Scientist: How does a small helical protein grip a site where a few greasy side chains and exposed backbone lie among many arginines and aspartates? That is the problem bacterial adenylate kinase poses for this 93-residue minibinder.

The target sequence is: MNVILFGPPGVGKGTQGEKLAGETGIKHLAMGDILRTAVREATDAGIAARAYMDAGKLVPDELVVAMIEDSIIEDLSQNFLLDGFPRNVAQAEALNQMLSRHGLSIGRTVFMDAPEDSLLERLSGRLICKACGFGFHRQYSPPSKSGICDRCGGELYQRDDDREDVIAHRLEVYKEQTAPLLDYYRHKAGFRMIDASGEMETVYAALKEAVEG

The starting binder is: PSLLFRLAESVLLKYDHADEMIELLSEAVRTGERSAYGRLIYFIFLENDSETAESIFTSIDGLFRRNEDEFTDEDRENYALFQEVSGIFMQYL

Predicted complex (target, then binder):
């Protein structure tokens, strides 16, 4: 079954998609990786896309869909999980037209939902060791000594993009961009919404159930 | 150097390829041209994984928003270009 995955920033969407792919054999198609690969391999679509990107312009949806198509037709029998595309209704319609040409369709659209306050609290309390990268949380898994990594003794820091005002803005942008897509998909077969506010393992179980059930 | 440049530079210094990103930033701020922002943002996107690129874009935007009351008119014009171009690449992350 072919899947599209949506989720707010900081929910672990990419990690969840990779975990699902590793357990089920579904092909994880992360749009950023698809675009980088096409550019680096200098495919026809990648060469054309680079010209737009160098100019600071949006890559036309037809080129993006062509890159997705190239990845899918490598093995038409393999199901895929699409991550990072579509991001608007026009892209969704272009994707559907391409899939229809190959006798394919999307069987599930999974929206990961979480209360803003839950995401703000989770992300704004993260602390990262500069030396070893080990993660702490100010409330849920604090270090033994303030500012010091329990694992290696290194200095802990808060990432600039984990500040509450930055996170709140990212969530606002996400909600604005997602609202039309949510309306587009909520009335179609295979729409699923899952609670992404829980622990990673609980969210994964919900994702797997949404995809398989 | 402008306030906008100093804020963006402070983020870029924390990452690999900082010298090259800062050179591209300098050209973008100096010219105020969309294509110069295109080259900067494209380099950040291509030379980093998606999580890192997103972190760079959102950290810079956050600093700009927090300090935007102190921006000159030129800083505001550059901020608008940065937002527009980085917003395009964020669609692929």
């Amino acid at each position: 079954m072919n899947v599209i995955l949506f989720g707010p920033p900081g929910v672990g969407k990419g990690t969840q998609g990779e975990k699902l792919a590793g357990e089920t054999g579904i092909k994880h198609l992360a749009m950023g990786d698809i675009l980088r690969t096409a550019v680096r391999e200098a495919t026809d679509a990648g060469i054309a896309a680079r010209a737009y990107m160098d100019a600071g312009k949006l890559v036309p949806d037809e080129l993006v869909v062509a890159m997705i198509e190239d990845s899918i037709i490598e093995d038409l029998s393999q199901n895929f999980l699409l991550d990072g595309f579509p991001r608007n209704v026009a892209q969704a319609e272009a994707l559907n037209q391409m899939l229809s040409r190959h006798g394919l369709s999307i069987g599930r659209t999974v929206f990961m939902d979480a209360p803003e306050d839950s995401l703000l609290e989770r992300l704004s309390g993260r602390l990262i060791c500069k030396a070893c990268g080990f993660g702490f949380h100010r409330q849920y898994s604090p270090p033994s000594k303030s500012g010091i990594c329990d694992r290696c003794g290194g200095e802990l820091y808060q990432r600039d993009d984990d500040r509450e005002d930055v996170i709140a803005h990212r969530l606002e942008v996400y909600k604005e961009q997602t609202a039309p897509l949510l309306d587009y998909y909520r009335h179609k077969a295979g729409f699923r919404m899952i609670d992404a506010s829980g622990e990673m393992e609980t969210v994964y179980a919900a994702l797997k159930e949404a995809v398989e059930g | 150097p402008s306030l906008l440049f100093r804020l963006a530079e402070s983020v870029l210094l924390k990452y690999d390829h900082a010298d090259e990103m800062i050179e591209l930033l300098s050209e973008a701020v100096r010219t105020g041209e969309r294509s110069a922002y295109g080259r900067l943002i494209y380099f950040i996107f291509l030379e980093n994984d998606s999580e890192t690129a997103e972190s760079i874009f959102t950290s810079i935007d956050g600093l700009f928003r927090r300090n935007e009351d102190e921006f000159t008119d030129e800083d505001r014009e550059n901020y608008a270009l940065f937002q527009e171009v980085s917003g395009i690449f964020m669609q692929y992350l």

Colleague: All structures and binding effects here are computed, not measured. Initially, binder helices 3 and 5 meet the target around Leu35, Arg36 and Met53, while helix 4 reaches the charged stretch from Arg159 to Arg170.

Scientist: The first round pairs Gly62Arg with Phe89Tyr in the binder. Does binding get worse or better?

Colleague: Far worse, the prediction says. In helix 4, Gly62 only grazes target Val166, whereas arginine rests against it and forms a salt bridge with target Asp165. In helix 5, Tyr89 keeps phenylalanine's packing against target Met53 and adds a hydrogen bond to its backbone. These attractive contacts don't explain the loss, and neither mutation can be singled out.

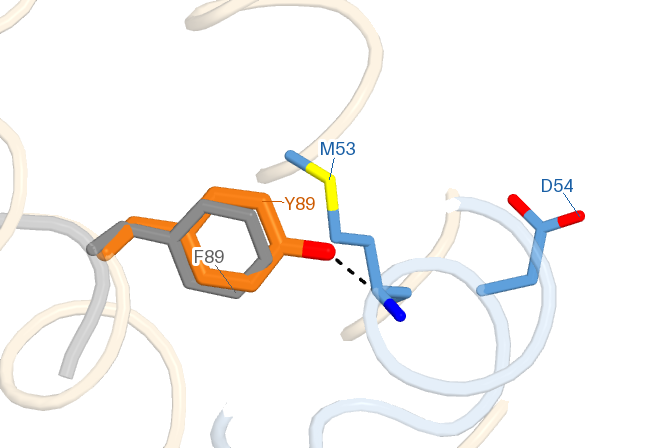
Phe89Tyr, with the old side chain gray, the new one orange, and target Met53 and Asp54 blue. Each close-up shows one of several predicted models, with close polar atoms joined by dashes; the description keeps to bonds found in a majority of the models.

Scientist: Does the Tyr92Trp variant bind more tightly than the baseline?

Colleague: No, predicted binding is essentially unchanged. This helix 5 tyrosine lies against target Leu35 and Val59, hydrogen bonding to the latter's backbone. Tryptophan trades Val59 for target Met31, Val64 and Phe85, keeping Leu35 and a backbone hydrogen bond with target Gly32. Broader packing may offset the lost bond. Tyrosine stays.

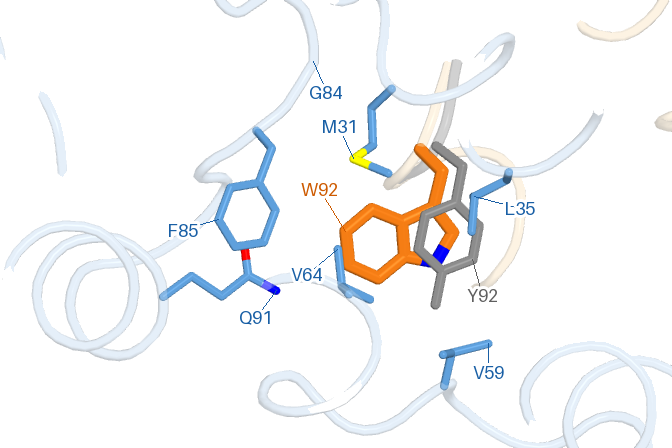
Tyr92Trp with target residues including Met31, Leu35, Val59, Val64 and Phe85.

Scientist: Is Arg34Leu likely to make the binder stickier?

Colleague: No, it is expected to be about as sticky. In helix 3, Arg34 hydrogen bonds to the backbone of target Gly56, while leucine merely brushes target Ala55. Binder Leu46 also shifts its packing from target Arg40 to Val39. The hydrogen bond seems dispensable, but the mutation isn't kept.

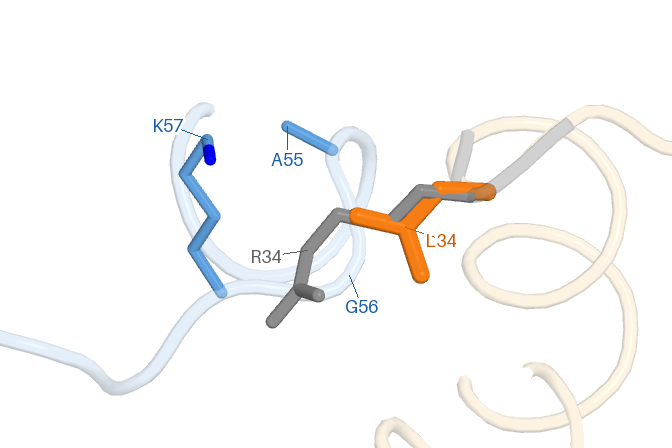
Arg34Leu beside target Ala55, Gly56 and Lys57.

Scientist: How should Asp61Glu rank against the baseline?

Colleague: Level with it in predicted binding. Both acids, on helix 4, only skim target His169. The extra methylene preserves the charge and finds no new partner, so aspartate remains.

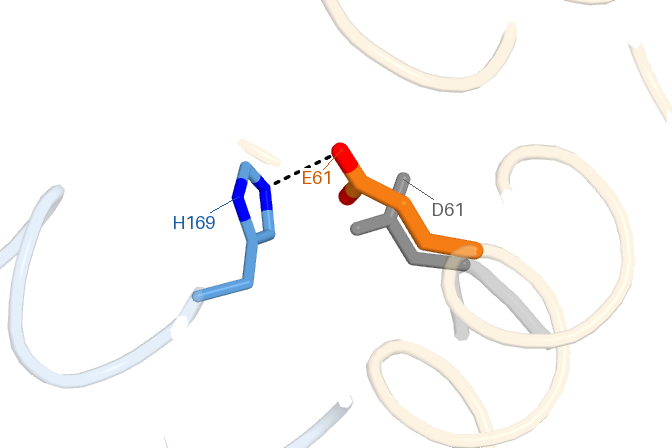
Asp61Glu near target His169.

Scientist: How would you categorise the effect of Arg39Leu plus Arg65Pro on affinity?

Colleague: Strongly affinity-reducing, as computed. Beforehand, Arg39 in helix 3 just reaches target Asp54, and Arg65 in helix 4 leans on and hydrogen bonds to target His169. The variant can't be placed reliably, so its contacts are unknown. Proline lacks the backbone NH that a helix uses and may disrupt helix 4, but this round doesn't separate the mutations.

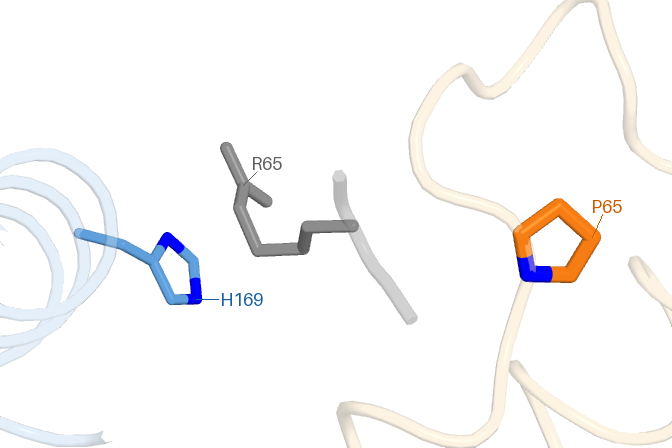
Arg65Pro, laid onto the earlier design's pose, near target His169.

Scientist: How do you rate Ser50Trp as a change to binding?

Colleague: Very harmful, by prediction. Ser50 in helix 4 hydrogen bonds to target Arg36; tryptophan instead presses against it and target Gly32. Binder Leu93 gains a backbone hydrogen bond to target Arg87, but binder Phe45 loses target Met53, and binder Tyr92 loses its bond to Gly32. The bulky ring may push neighbouring contacts out of place.

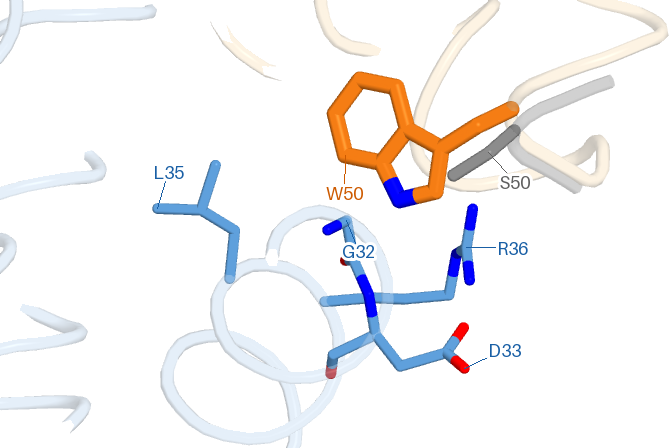
Ser50Trp with target Gly32, Asp33, Leu35 and Arg36.

Scientist: With Phe45Leu and Thr58Ile together, is binding better or worse?

Colleague: Worse, as modelled. Phe45 in helix 3 nestles among target Gly32, Leu35, Arg36 and Met53, while leucine retains only the backbone hydrogen bond to Arg36. In helix 4, Thr58 touches target Arg170, and isoleucine adds Arg163 and Val166. Binder Asp61 also picks up Val166, while binder Ile88 loses target Lys57. Either mutation could be responsible, and neither is kept.

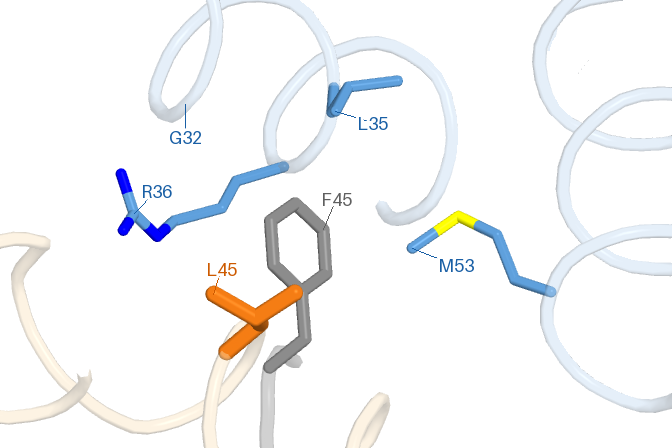
Phe45Leu among target Gly32, Leu35, Arg36 and Met53.

Scientist: Does Phe45Leu paired with Asp49Ala give tighter binding than the baseline?

Colleague: No, computed binding is about the same, so the starting design stands. Leu45 again gives up the ring's packing, and binder loop position 49 hardly meets target Arg36 with either side chain. Binder Tyr92 gains target Val64, and binder Leu93 bonds through its backbone to target Arg87. This points toward Thr58Ile in the previous round, unless Asp49Ala compensates for the leucine here.

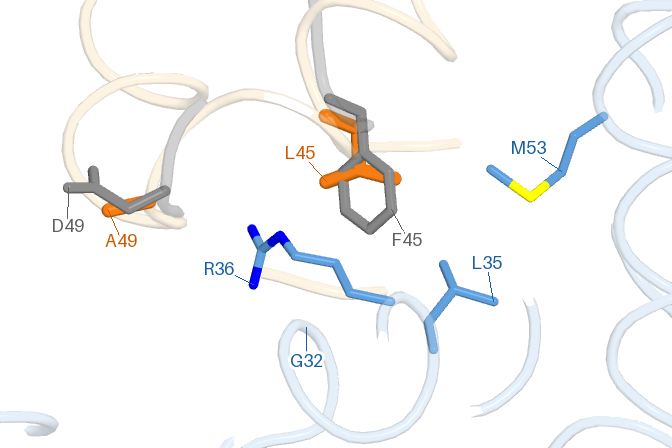
Phe45Leu and Asp49Ala with target Gly32, Leu35, Arg36 and Met53.

Scientist: Are Ser59Asn and Arg66Gly together likely to make it stickier?

Colleague: No, it is predicted to be less sticky. Both sit in helix 4. Asparagine replaces serine's hydrogen bond to the target Asp161 backbone with simple packing. Glycine removes a salt bridge with target Asp165, along with contact with the like-charged target Arg163. Elsewhere, binder Tyr42 gains a hydrogen bond to target Arg50, and binder Leu46 moves from target Arg40 to Val39. The lost polar bonds or glycine's flexibility could be the cost.

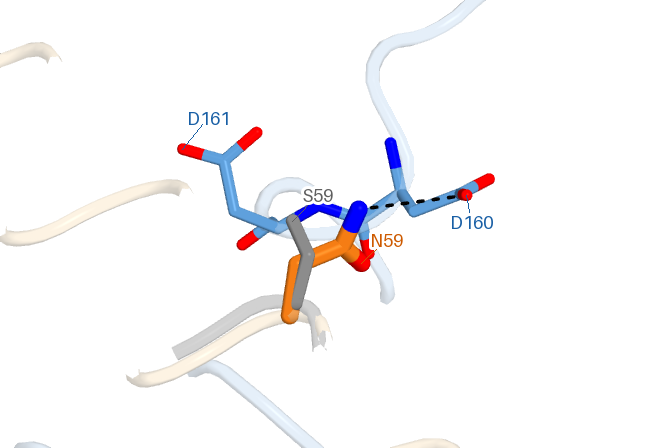
Ser59Asn beside target Asp160 and Asp161.

Scientist: Where does Ser59Ala alone rank?

Colleague: Level with the baseline in modelled binding, so serine stays. Alanine loses the hydrogen bond to target Asp161 and settles against Asp160. That bond appears unnecessary, suggesting that the previous loss comes from Arg66Gly or asparagine's larger size.

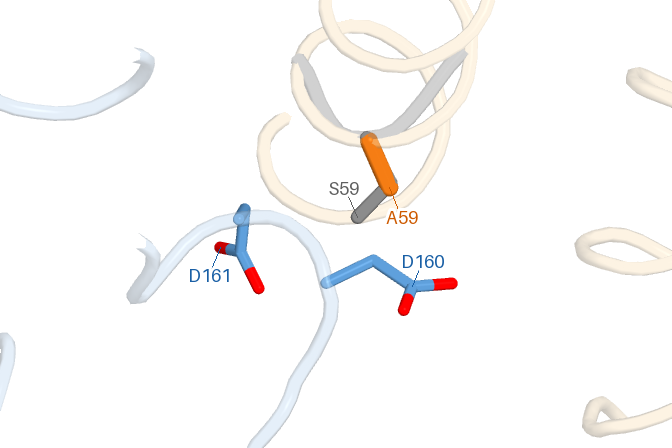
Ser59Ala beside target Asp160 and Asp161.

Scientist: Which category fits Ser55Asn?

Colleague: Affinity-neutral, by prediction, and it isn't adopted. This helix 4 serine hydrogen bonds to target Arg159 and Asp161, whereas asparagine bonds to target Arg163. Binder Arg65 also stops packing against target His169. This polar patch seems to offer alternative partners.

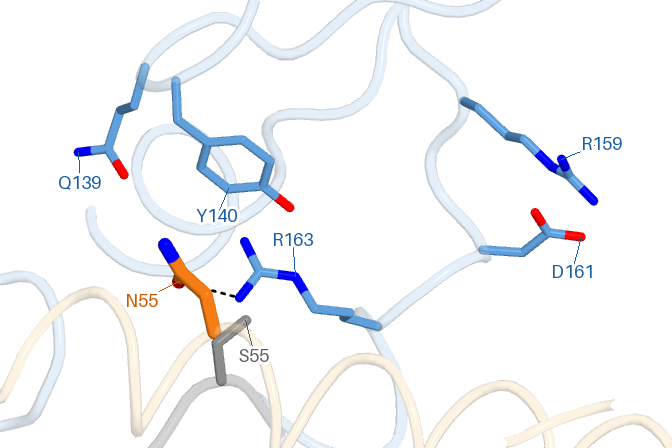
Ser55Asn with target residues including Arg159, Asp161 and Arg163.

Scientist: How do you rate Arg39Leu by itself?

Colleague: Very harmful to predicted binding. Arginine's glancing contact with target Asp54 becomes leucine packing, and binder loop residue Asn48 loses its backbone hydrogen bond to target Arg36. Putting a greasy group beside a carboxylate plausibly sacrifices attraction and hinders hydration. So the earlier pairing with Arg65Pro can't establish that proline does harm.

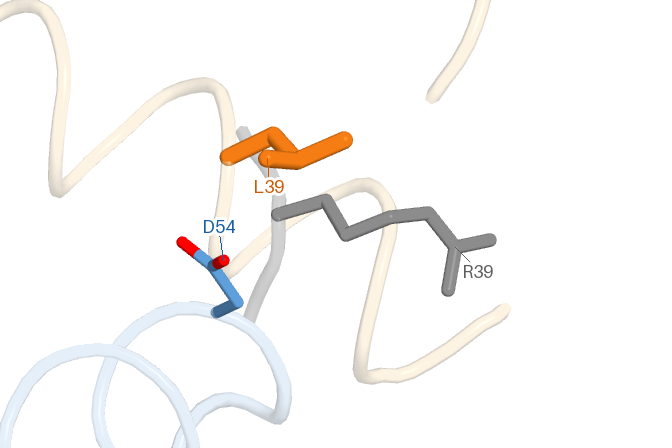
Arg39Leu next to target Asp54.

Scientist: Does binding get worse or better with Ser50Glu?

Colleague: Worse, the prediction indicates. Serine's hydrogen bond to target Arg36 disappears, and glutamate ends up near target Asp83, where the negative charges probably repel. Both larger replacements lose that bond, suggesting that a small polar residue suits this spot.

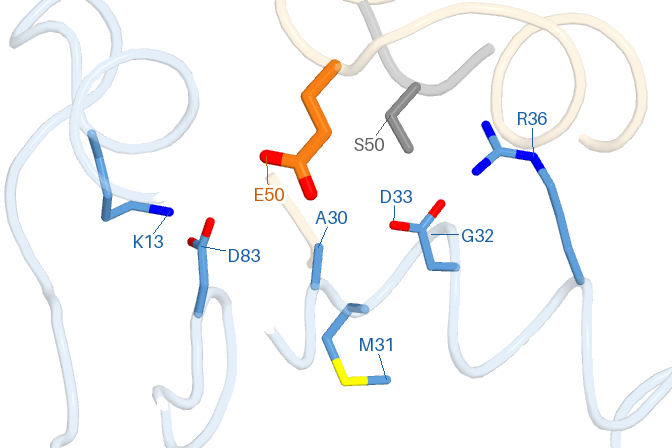
Ser50Glu with target residues including Lys13, Asp33, Arg36 and Asp83.

Scientist: Does the variant with Arg39Lys and Glu70Arg bind more tightly?

Colleague: Yes, it is predicted to, and it becomes the baseline. Lysine, like arginine, makes only marginal contact with target Asp54 and keeps a positive charge there. Position 70 in helix 4 has no lasting target contact before or after. The contacts don't explain the gain, and neither mutation can take sole credit.

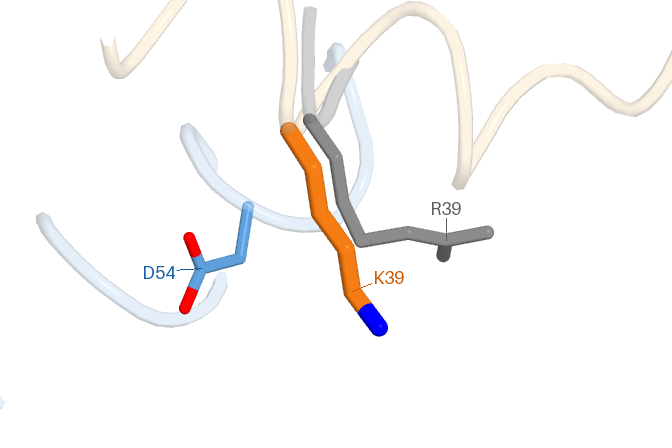
Arg39Lys next to target Asp54.

Scientist: Is Ile41Gly likely to make that baseline stickier?

Colleague: Yes, it is expected to be stickier, and the mutation carries forward. Neither residue at this helix 3 position steadily touches the target, and binder Phe45 loses its packing against target Met53. Removing bulk might let the helix settle differently, but the contacts leave the gain unexplained.

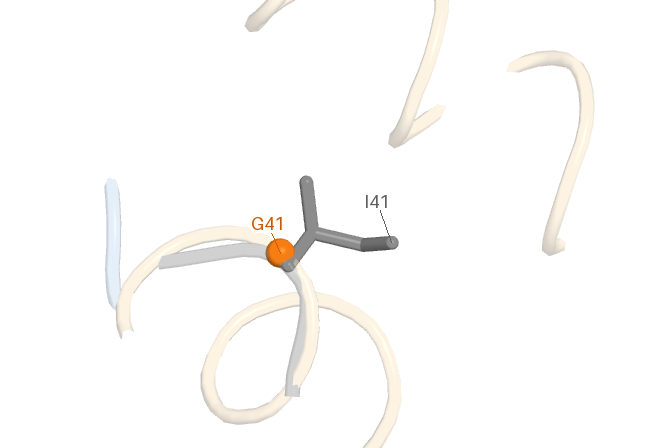
Ile41Gly, with no target residue close enough to be drawn.

Scientist: How should Tyr42Arg rank against the updated baseline?

Colleague: Above it in predicted binding, so it is kept. Tyr42 in helix 3 lies against target Val39, Arg50 and Met53. Arginine gives up Val39, retains the other two, and adds packing and a salt bridge with target Asp54. Binder Lys39 now rests on Asp54 too, and binder Phe45 regains Met53. The new charge pairing may outweigh repulsion from nearby target Arg50.

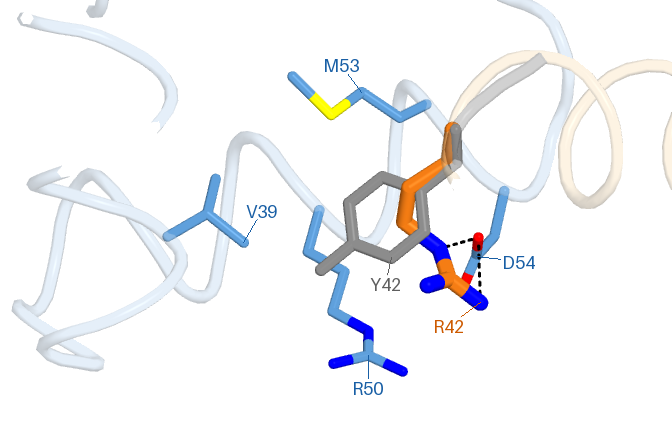
Tyr42Arg among target Val39, Arg50, Met53 and Asp54.

Scientist: Which design is best overall?

Colleague: The one carrying Arg39Lys, Ile41Gly, Tyr42Arg and Glu70Arg. Its predicted binding is far better than the starting design's, and its interface is modelled with confidence.

Its sequence is: PSLLFRLAESVLLKYDHADEMIELLSEAVRTGERSAYGKLGRFIFLENDSETAESIFTSIDGLFRRNEDRFTDEDRENYALFQEVSGIFMQYL

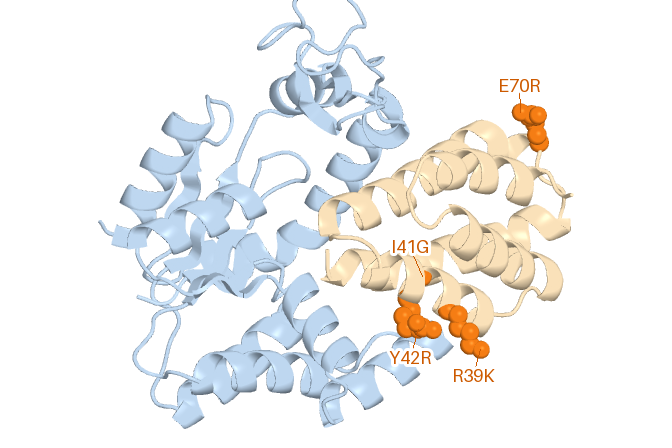
The whole final complex, with the target pale blue, the binder pale orange, and side chains that differ from the start as orange spheres.

Scientist: What does this target want from a binder?

Colleague: The predictions favor positive side chains at binder positions 39 and 42, facing target Asp54, and a small polar residue at 50, beside target Arg36. They also favor glycine at 41 in this background, for unclear reasons.

Binder Phe45, Ile88, Phe89 and Tyr92 supply hydrophobic packing around target Leu35, Met53, Leu58 and Val59. Tryptophan is tolerated at 92, as is leucine at 45 alongside Asp49Ala. On the charged side, binder Lys14, Glu51, Glu54 and Arg66 pair with target Asp160, Arg159, Arg170 and Asp165, respectively. Binder positions 34, 55, 59 and 61 each accept a substitution with little predicted effect.

The predictions disfavor leucine at 39 and bulk or negative charge at 50. Less certainly, since they come only in pairs, they caution against Thr58Ile, Arg66Gly, and Gly62Arg with Phe89Tyr. Extra contacts alone are a poor guide here: the predictions favor side chains whose charge and size suit their surroundings.